Side-chain substitutions in a minibinder against a halobacterial ArsR family regulator

The binding site on this ArsR family transcriptional regulator from Halobacteria posed a problem of mixed chemistry. Acidic side chains, an arginine, a tryptophan and exposed backbone lay close together across helices, strands and loops, so a binder had to cover nonpolar surface without leaving polar groups stranded. All structures and outcomes here were computed, and each verdict came from a prediction about the interface, not from an experiment.

Target sequence: MEQNDLTDVDNAILDELRGGRATKGALVDWTGYSRNSVYNRLEVLEAAGHVTCVHDGTRLFELRDDPRDE

Starting binder, 82 residues: MSALFREMARRMREVLAEAERNGEDPEVTVRRFYRVLRDYLRAAGSRVEESDLFYSIAYILDFADSDAEAVRQMRALLEAAQ

Here is the predicted structure of the unmutated complex.
Amino acid sequence: MEQNDLTDVDNAILDELRGGRATKGALVDWTGYSRNSVYNRLEVLEAAGHVTCVHDGTRLFELRDDPRDE
Amino acid sequence: MSALFREMARRMREVLAEAERNGEDPEVTVRRFYRVLRDYLRAAGSRVEESDLFYSIAYILDFADSDAEAVRQMRALLEAAQ
């Protein structure tokens, strides 16, 4: 997905994941955005290949490719 | 169990002890748990230990029915894991 398609929630999620892995609930707490917003944008970012879940039991997410870097 | 993971668990126990001493609001305690988790995940990177204990900690924080329940479950878990 292109950089112009990113929301403020997307930018906050990507910023946190540049620092390390995170669970869904951690991202909600750290970004301060609503659970629904974070969960919805995580699904979009995962579907686009920018983040990946590396442990399904904890739903631990990792940055795969930051769309802002190109 | 790595030194980083042991330190994370120790800090979680310190958060609990301080919360009990101070009668801390569970919402504040859960936020402090998430801060400890953040420090660990940033330090561990790809070396995160996916142990039963790590899995239980992450699950409690994300899925407990309330912040008060998260604190109760975390206390029980960390006492059992000593």

Target residues are always identified as such below, and all others belong to the binder. In helix 2 of the starting design, R31 formed a salt bridge with target D29, and R38 and R42 both paired with target E16. Y34 lay across target G25, A26 and D29 and made a backbone hydrogen bond with target W30, while L41 met target R21. In helix 3, Y55 and A58 rested against target T58, and D62 hydrogen-bonded to target T23 and the backbone of target G25.

The first trial, S46→R/D67→P, was computed to be favorable, and the variant became the current lead. Loop residue S46 had only grazed target R21, and the arginine brushed both target R21 and E62. Position 67, in helix 4, had no lasting contact in either form. Elsewhere, F54 settled against target L60. These small changes did not show which substitution mattered.

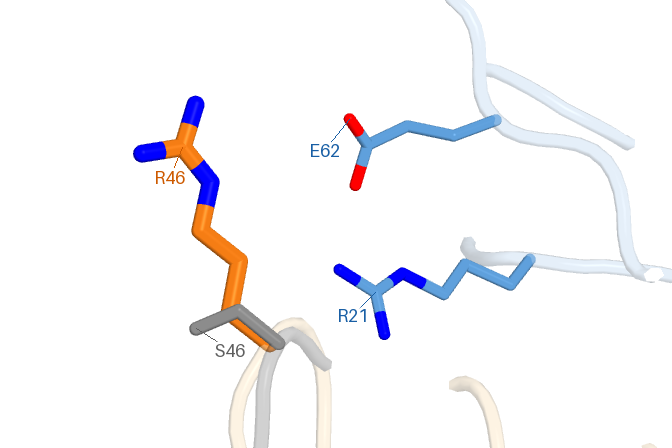
S46→R near target R21 and E62, with the old side chain in gray, the new one in orange and target residues in blue. Here and below, any dashes link polar atoms that lie close in one sampled model; only those that persist from model to model count as bonds in the text.

R42→A/R46→E was expected to hurt relative to the current lead. Alanine could not keep the salt bridge from R42 to target E16, and glutamate put a negative charge where the loop had approached target E62. Either could have contributed, but the variant could not be placed reliably, so its contacts were unknown.

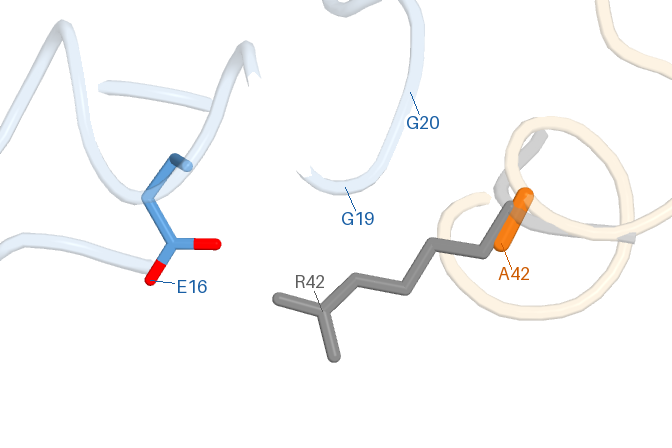
R42→A with target E16, G19 and G20.

The next pair, R38→M/Y55→H, was computed to be strongly unfavorable. R38 had paired with target E16 while lying against target W30, and Y55 had covered target H55 and T58. No dependable binding geometry emerged. Loss of the charge and shrinkage of the ring were both plausible causes.

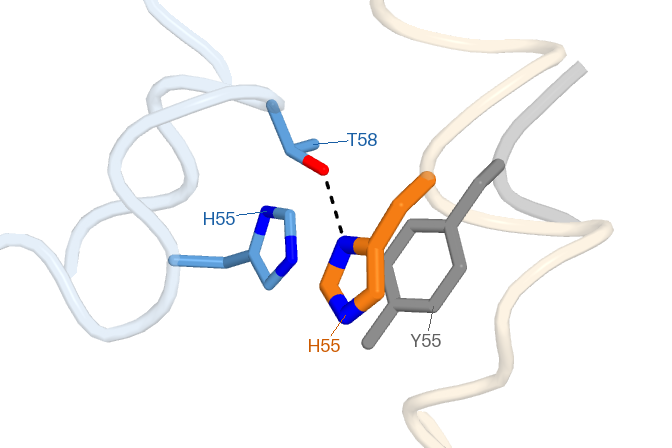
Binder Y55→H beside target H55 and T58.

Y34→D/L41→K, both in helix 2, was expected to hurt badly. Aspartate replaced a broad ring with a negative charge beside target D29, and lysine brought a positive charge to a position facing target R21. Like charges may have repelled at both places, although the modelled complex was too uncertain to show it.

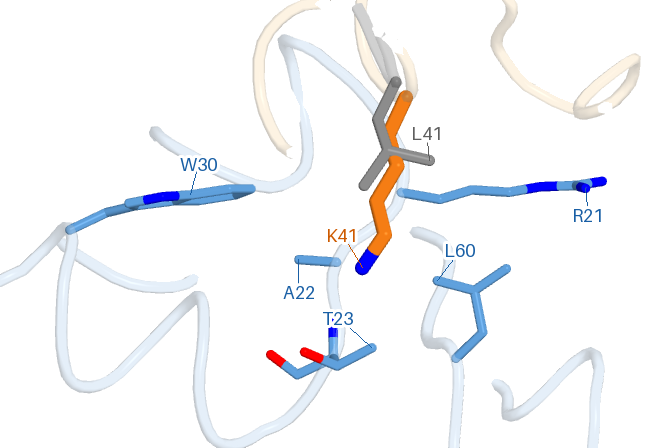
L41→K, with the variant laid onto the earlier design's pose, among target R21, A22, T23, W30 and L60.

A58→I/D65→P was expected to help, and both substitutions were carried forward. Alanine had reached only target T58, whereas isoleucine spanned target T23, T58 and L60. D62 added a hydrogen bond to the backbone of target K24 and F63 met target T58, though L41 loosened from target R21. Loop position 65 stayed out of the interface. Better filling by the branched side chain was the likelier explanation, but a stiffer loop could also have contributed.

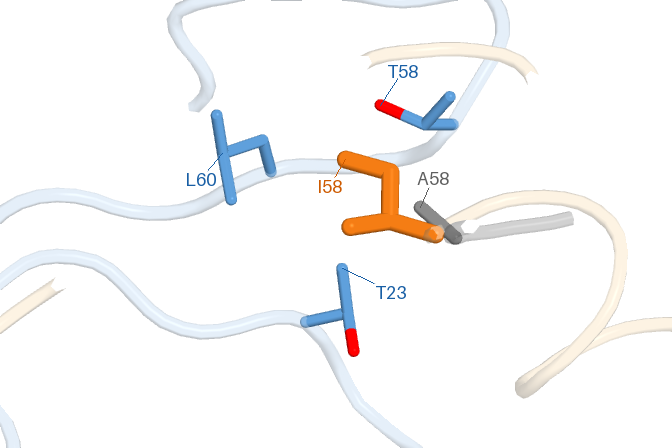
A58→I with target T23, T58 and L60.

The triple substitution Y34→W/Y59→N/D62→L was computed to be highly unfavorable. Leucine could not accept the hydrogen bonds that D62 had made with target T23 and the backbone of target K24 and G25, and tryptophan may have been too bulky for the site of Y34. Y59 had only skimmed target G57 and T58. No trustworthy structure was available to distinguish these effects.

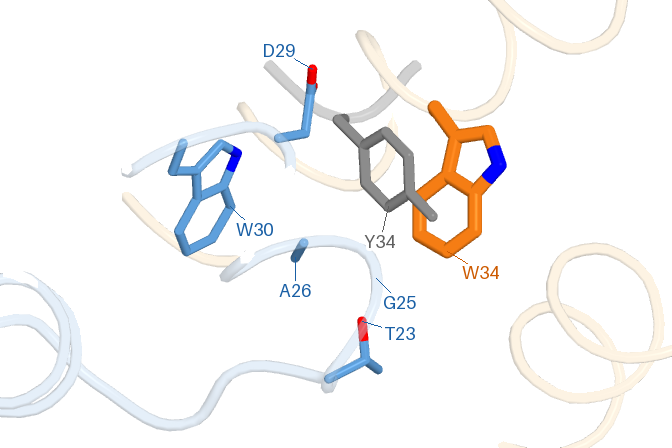
Y34→W with target T23, G25, A26, D29 and W30.

On its own, E50→Y was computed to be about neutral and was not kept. The loop glutamate had been only marginally in reach of target R21. Tyrosine hydrogen-bonded to that arginine and lay against target H55 and L60, and L41 and G45 gained contacts too. However, I58 lost its packing with target T58 and L60, as did D62 with target T23, so gains and losses seemed to cancel.

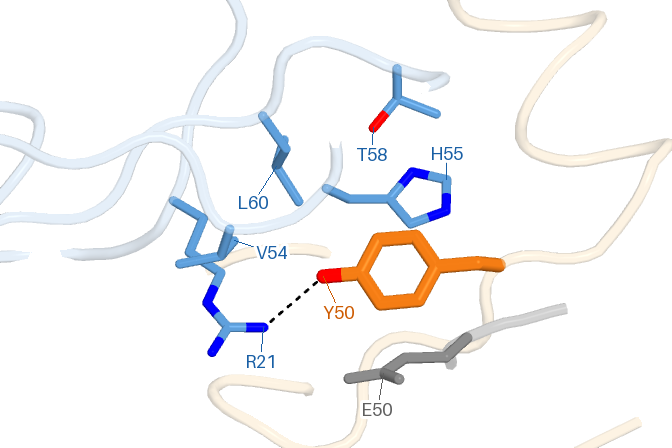
E50→Y with target R21, V54, H55, T58 and L60.

Y34→R/F54→Y was expected to hurt severely. Arginine might have paired with target D29, but it gave up the ring that had covered target G25 and A26. Tyrosine added a hydroxyl where F54 had met the nonpolar target L60. The binder's position became uncertain, leaving both explanations tentative.

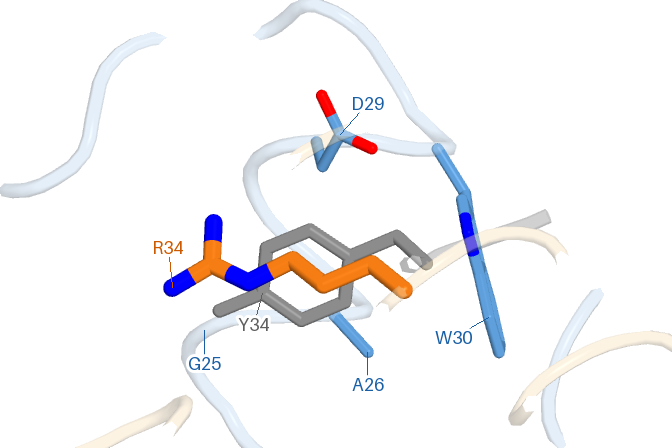
Y34→R with target G25, A26, D29 and W30.

For R38→I/L41→Q/F63→N, the computed effect was strongly unfavorable. The substitutions removed the charge that paired with target E16, made position 41 polar near target R21 and W30, and took away the ring that touched target T58. No reliable complex was predicted, and the cost could not be divided among them.

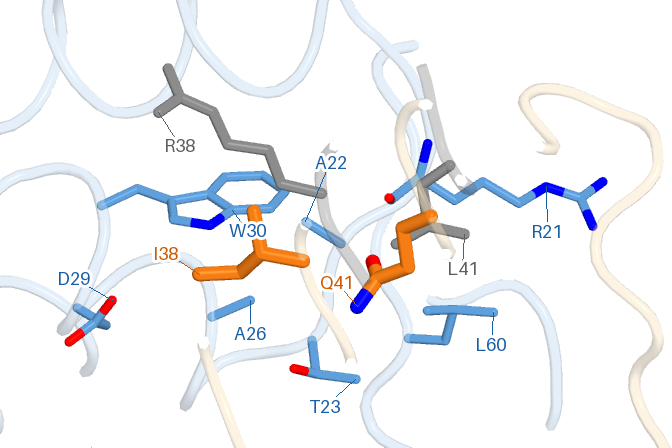
L41→Q/R38→I with target residues including R21, A26, D29 and W30.

The single substitution L41→M was computed to be favorable and joined the current lead. Leucine had made only glancing contact with target G19 through A22 and W30, while methionine fitted against target R21 and W30. L37 also closed onto target W30, and V48 onto target R21. The longer, flexible side chain probably reached nonpolar surface that branched leucine covered poorly.

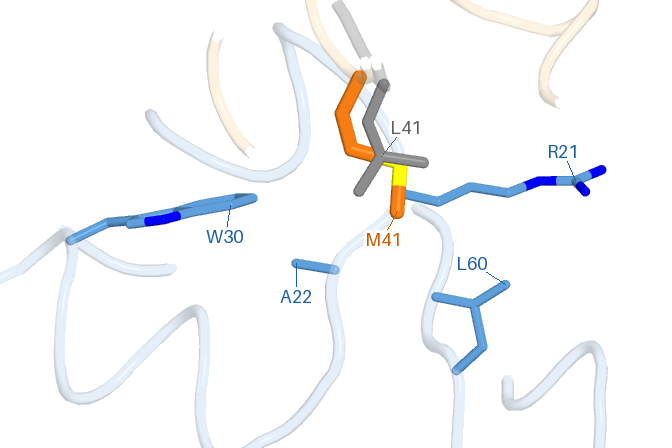
L41→M with target R21, A22, W30 and L60.

R38→I/I58→Q was expected to hurt greatly. Isoleucine at 38 could not form the salt bridge to target E16, and glutamine at 58 put an amide where hydrocarbon had fitted among target T23, T58 and L60. The new contacts could not be resolved. Every variant lacking R38 had fared very poorly, though none changed it alone.

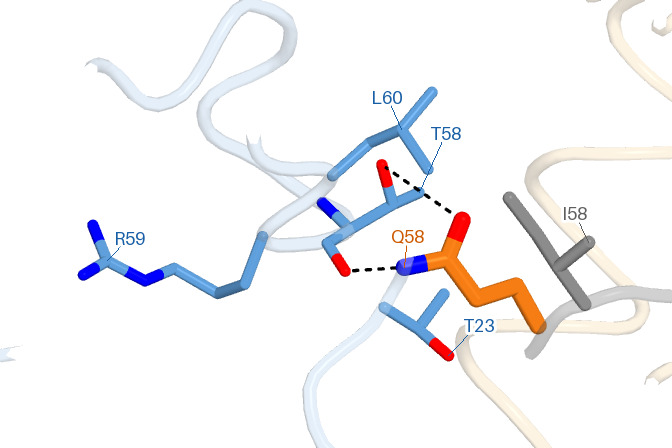
I58→Q with target T23, T58, R59 and L60.

D52→P/M74→I was expected to make little difference, and the current lead stayed as it was. Neither position 52 in helix 3 nor position 74 in helix 4 held a stable contact with the target before or after, which was consistent with that result.

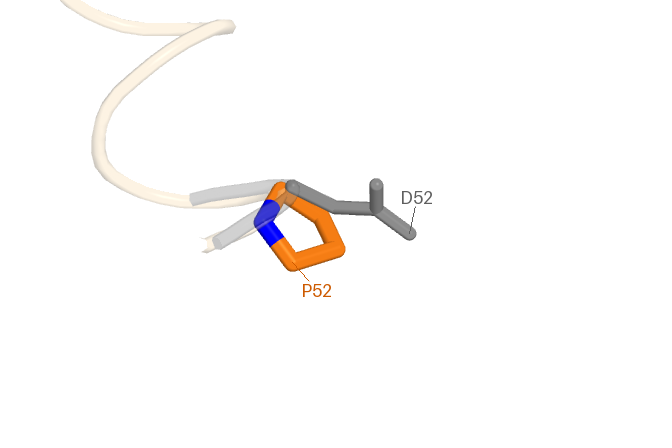
D52→P, with no target residue close enough to be drawn.

Y34→K/R42→T/R46→H was computed to be very unfavorable. It removed the Y34 ring and one salt bridge to target E16, while R46 by then had no persistent contact to lose. The prediction gave no clear placement. Aspartate, tryptophan, arginine and lysine at 34 had all accompanied large setbacks, suggesting a specific fit for tyrosine, although each came with other substitutions.

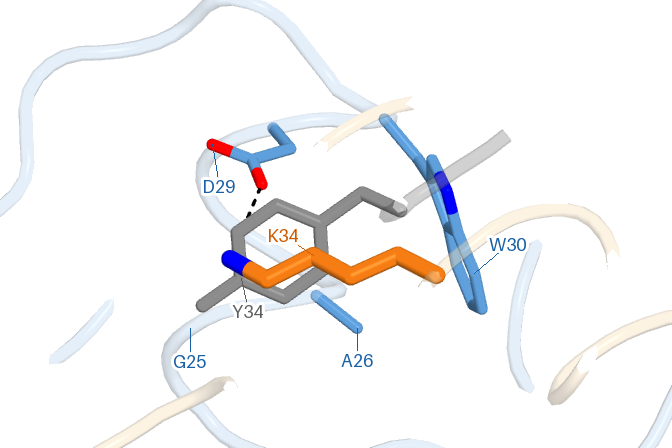
Y34→K with target G25, A26, D29 and W30.

I58→V, in helix 3, was expected to hurt. Valine kept the contacts with target T23 and T58 but, being one carbon smaller, no longer reached target L60. This trial isolated position 58 and suggested that spanning all three target residues was what made isoleucine useful.

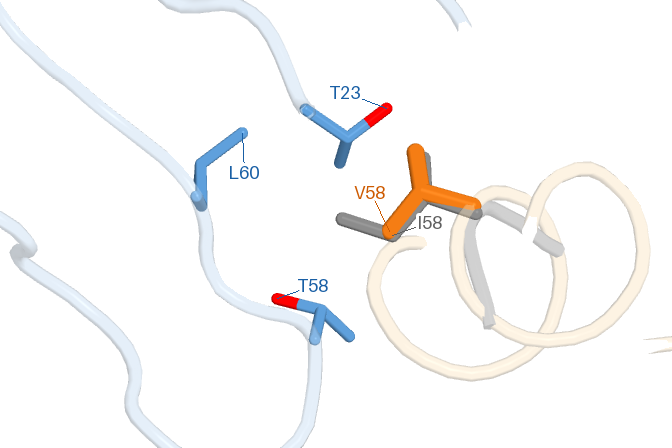
I58→V with target T23, T58 and L60.

The combination M41→Q/F54→Q/D62→N was computed to be sharply unfavorable. Glutamine was a more polar partner than methionine for target R21 and W30, and neutral asparagine was probably a poorer acceptor than aspartate for the backbone NH groups of target K24 and G25. F54 had been touching target L60 only lightly. These remained inferences, since the variant had no well-defined position on the target.

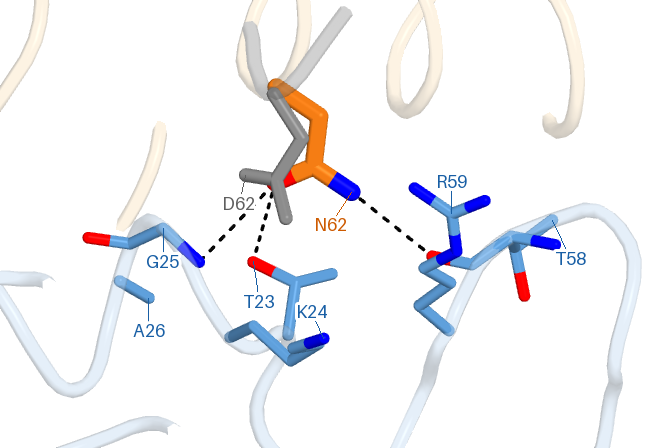
D62→N with target residues including T23, K24, G25 and A26.

M41→G/E50→S was expected to hurt a great deal. In the current lead, M41 lay against target R21 and W30, and E50 now formed a salt bridge with that same arginine. The pair thus stripped two partners from target R21, and glycine may also have destabilized helix 2. The resulting arrangement was too doubtful to interpret.

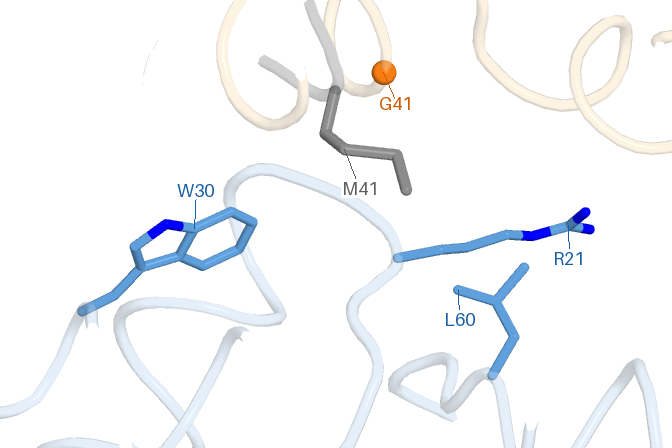
M41→G with target R21, W30 and L60.

A17→E/R31→K/M41→L was computed to be unfavorable. K31 formed a salt bridge with target D29, which R31 by then only brushed, and position 17 in helix 1 stayed out of the interface. Leucine at 41 returned to its loose contacts, and L37 lost its hold on target W30. This mirrored the earlier L41→M result and pointed to lost packing that the salt bridge did not make up for.

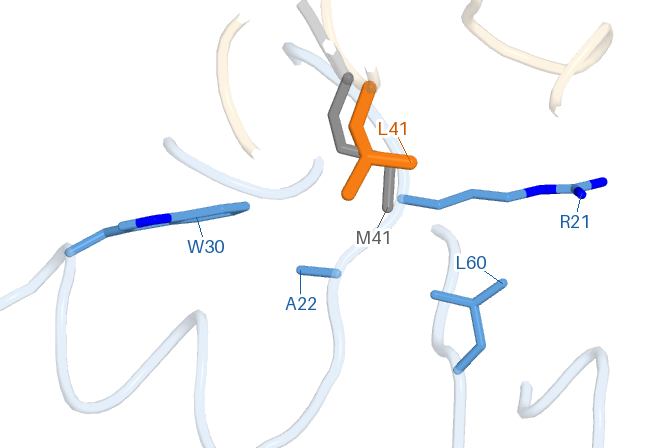
M41→L with target R21, A22, W30 and L60.

M12→F/F54→M/S56→G was expected to help, and all three were kept. Positions 12 in helix 1 and 56 in helix 3 had no sustained target contact in either form, and methionine at 54 gave up a faint contact with target L60. The contacts did not explain the gain.

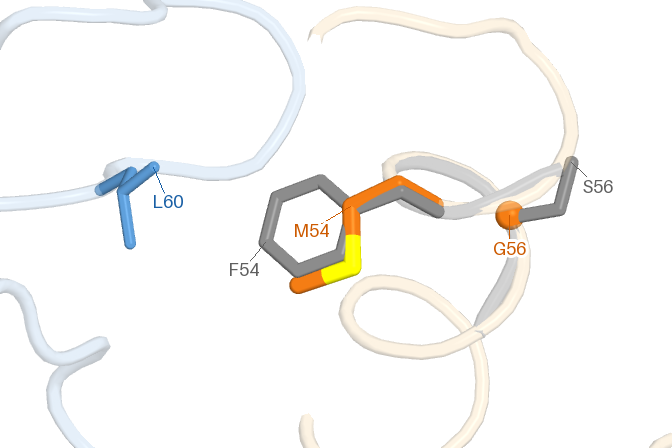
F54→M/S56→G with target L60.

That variant was the best overall, with a confidently modelled interface predicted to be far better than that of the starting design. It carried M12→F/L41→M/S46→R/F54→M/S56→G/A58→I/D65→P/D67→P.

Final sequence: MSALFREMARRFREVLAEAERNGEDPEVTVRRFYRVLRDYMRAAGRRVEESDLMYGIIYILDFAPSPAEAVRQMRALLEAAQ

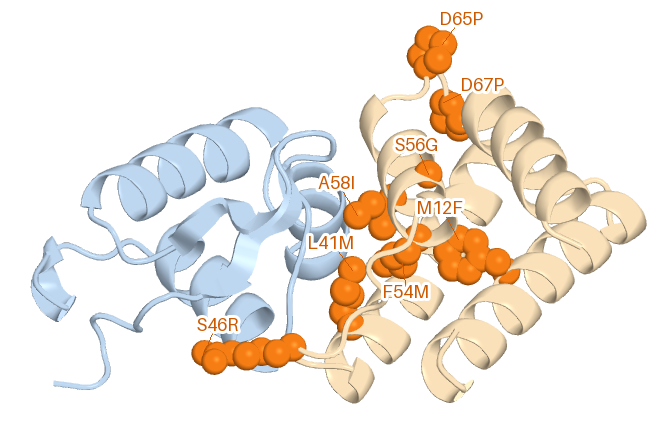
The whole final complex, with the target in pale blue, the binder in pale orange and side chains that differ from the start as orange spheres.

Taken together, the predictions favored close nonpolar packing from helices 2 and 3, bordered by matched charges. On helix 2, that meant tyrosine at 34 over target G25, A26 and D29, arginines at 38 and 42 for target E16, and methionine at 41 against target R21 and W30. In the final model, L37 also met target W30, R35 paired with target D29, and loop residues V48 and E50 engaged target R21. On helix 3, the favored side chains were isoleucine at 58 spanning target T23, T58 and L60, aspartate at 62 for target T23 and the nearby backbone, and aromatic rings at 55 and 63 against target T58.

The preferences for M41 and I58 were the best supported, because single substitutions isolated them, while the others rested on contacts or combined trials. The predictions disfavored smaller or polar side chains at 41 and 58, and variants that replaced Y34 or removed the charge at 38, 42 or 62. New contacts at position 50 brought no predicted benefit when packing nearby was lost in exchange.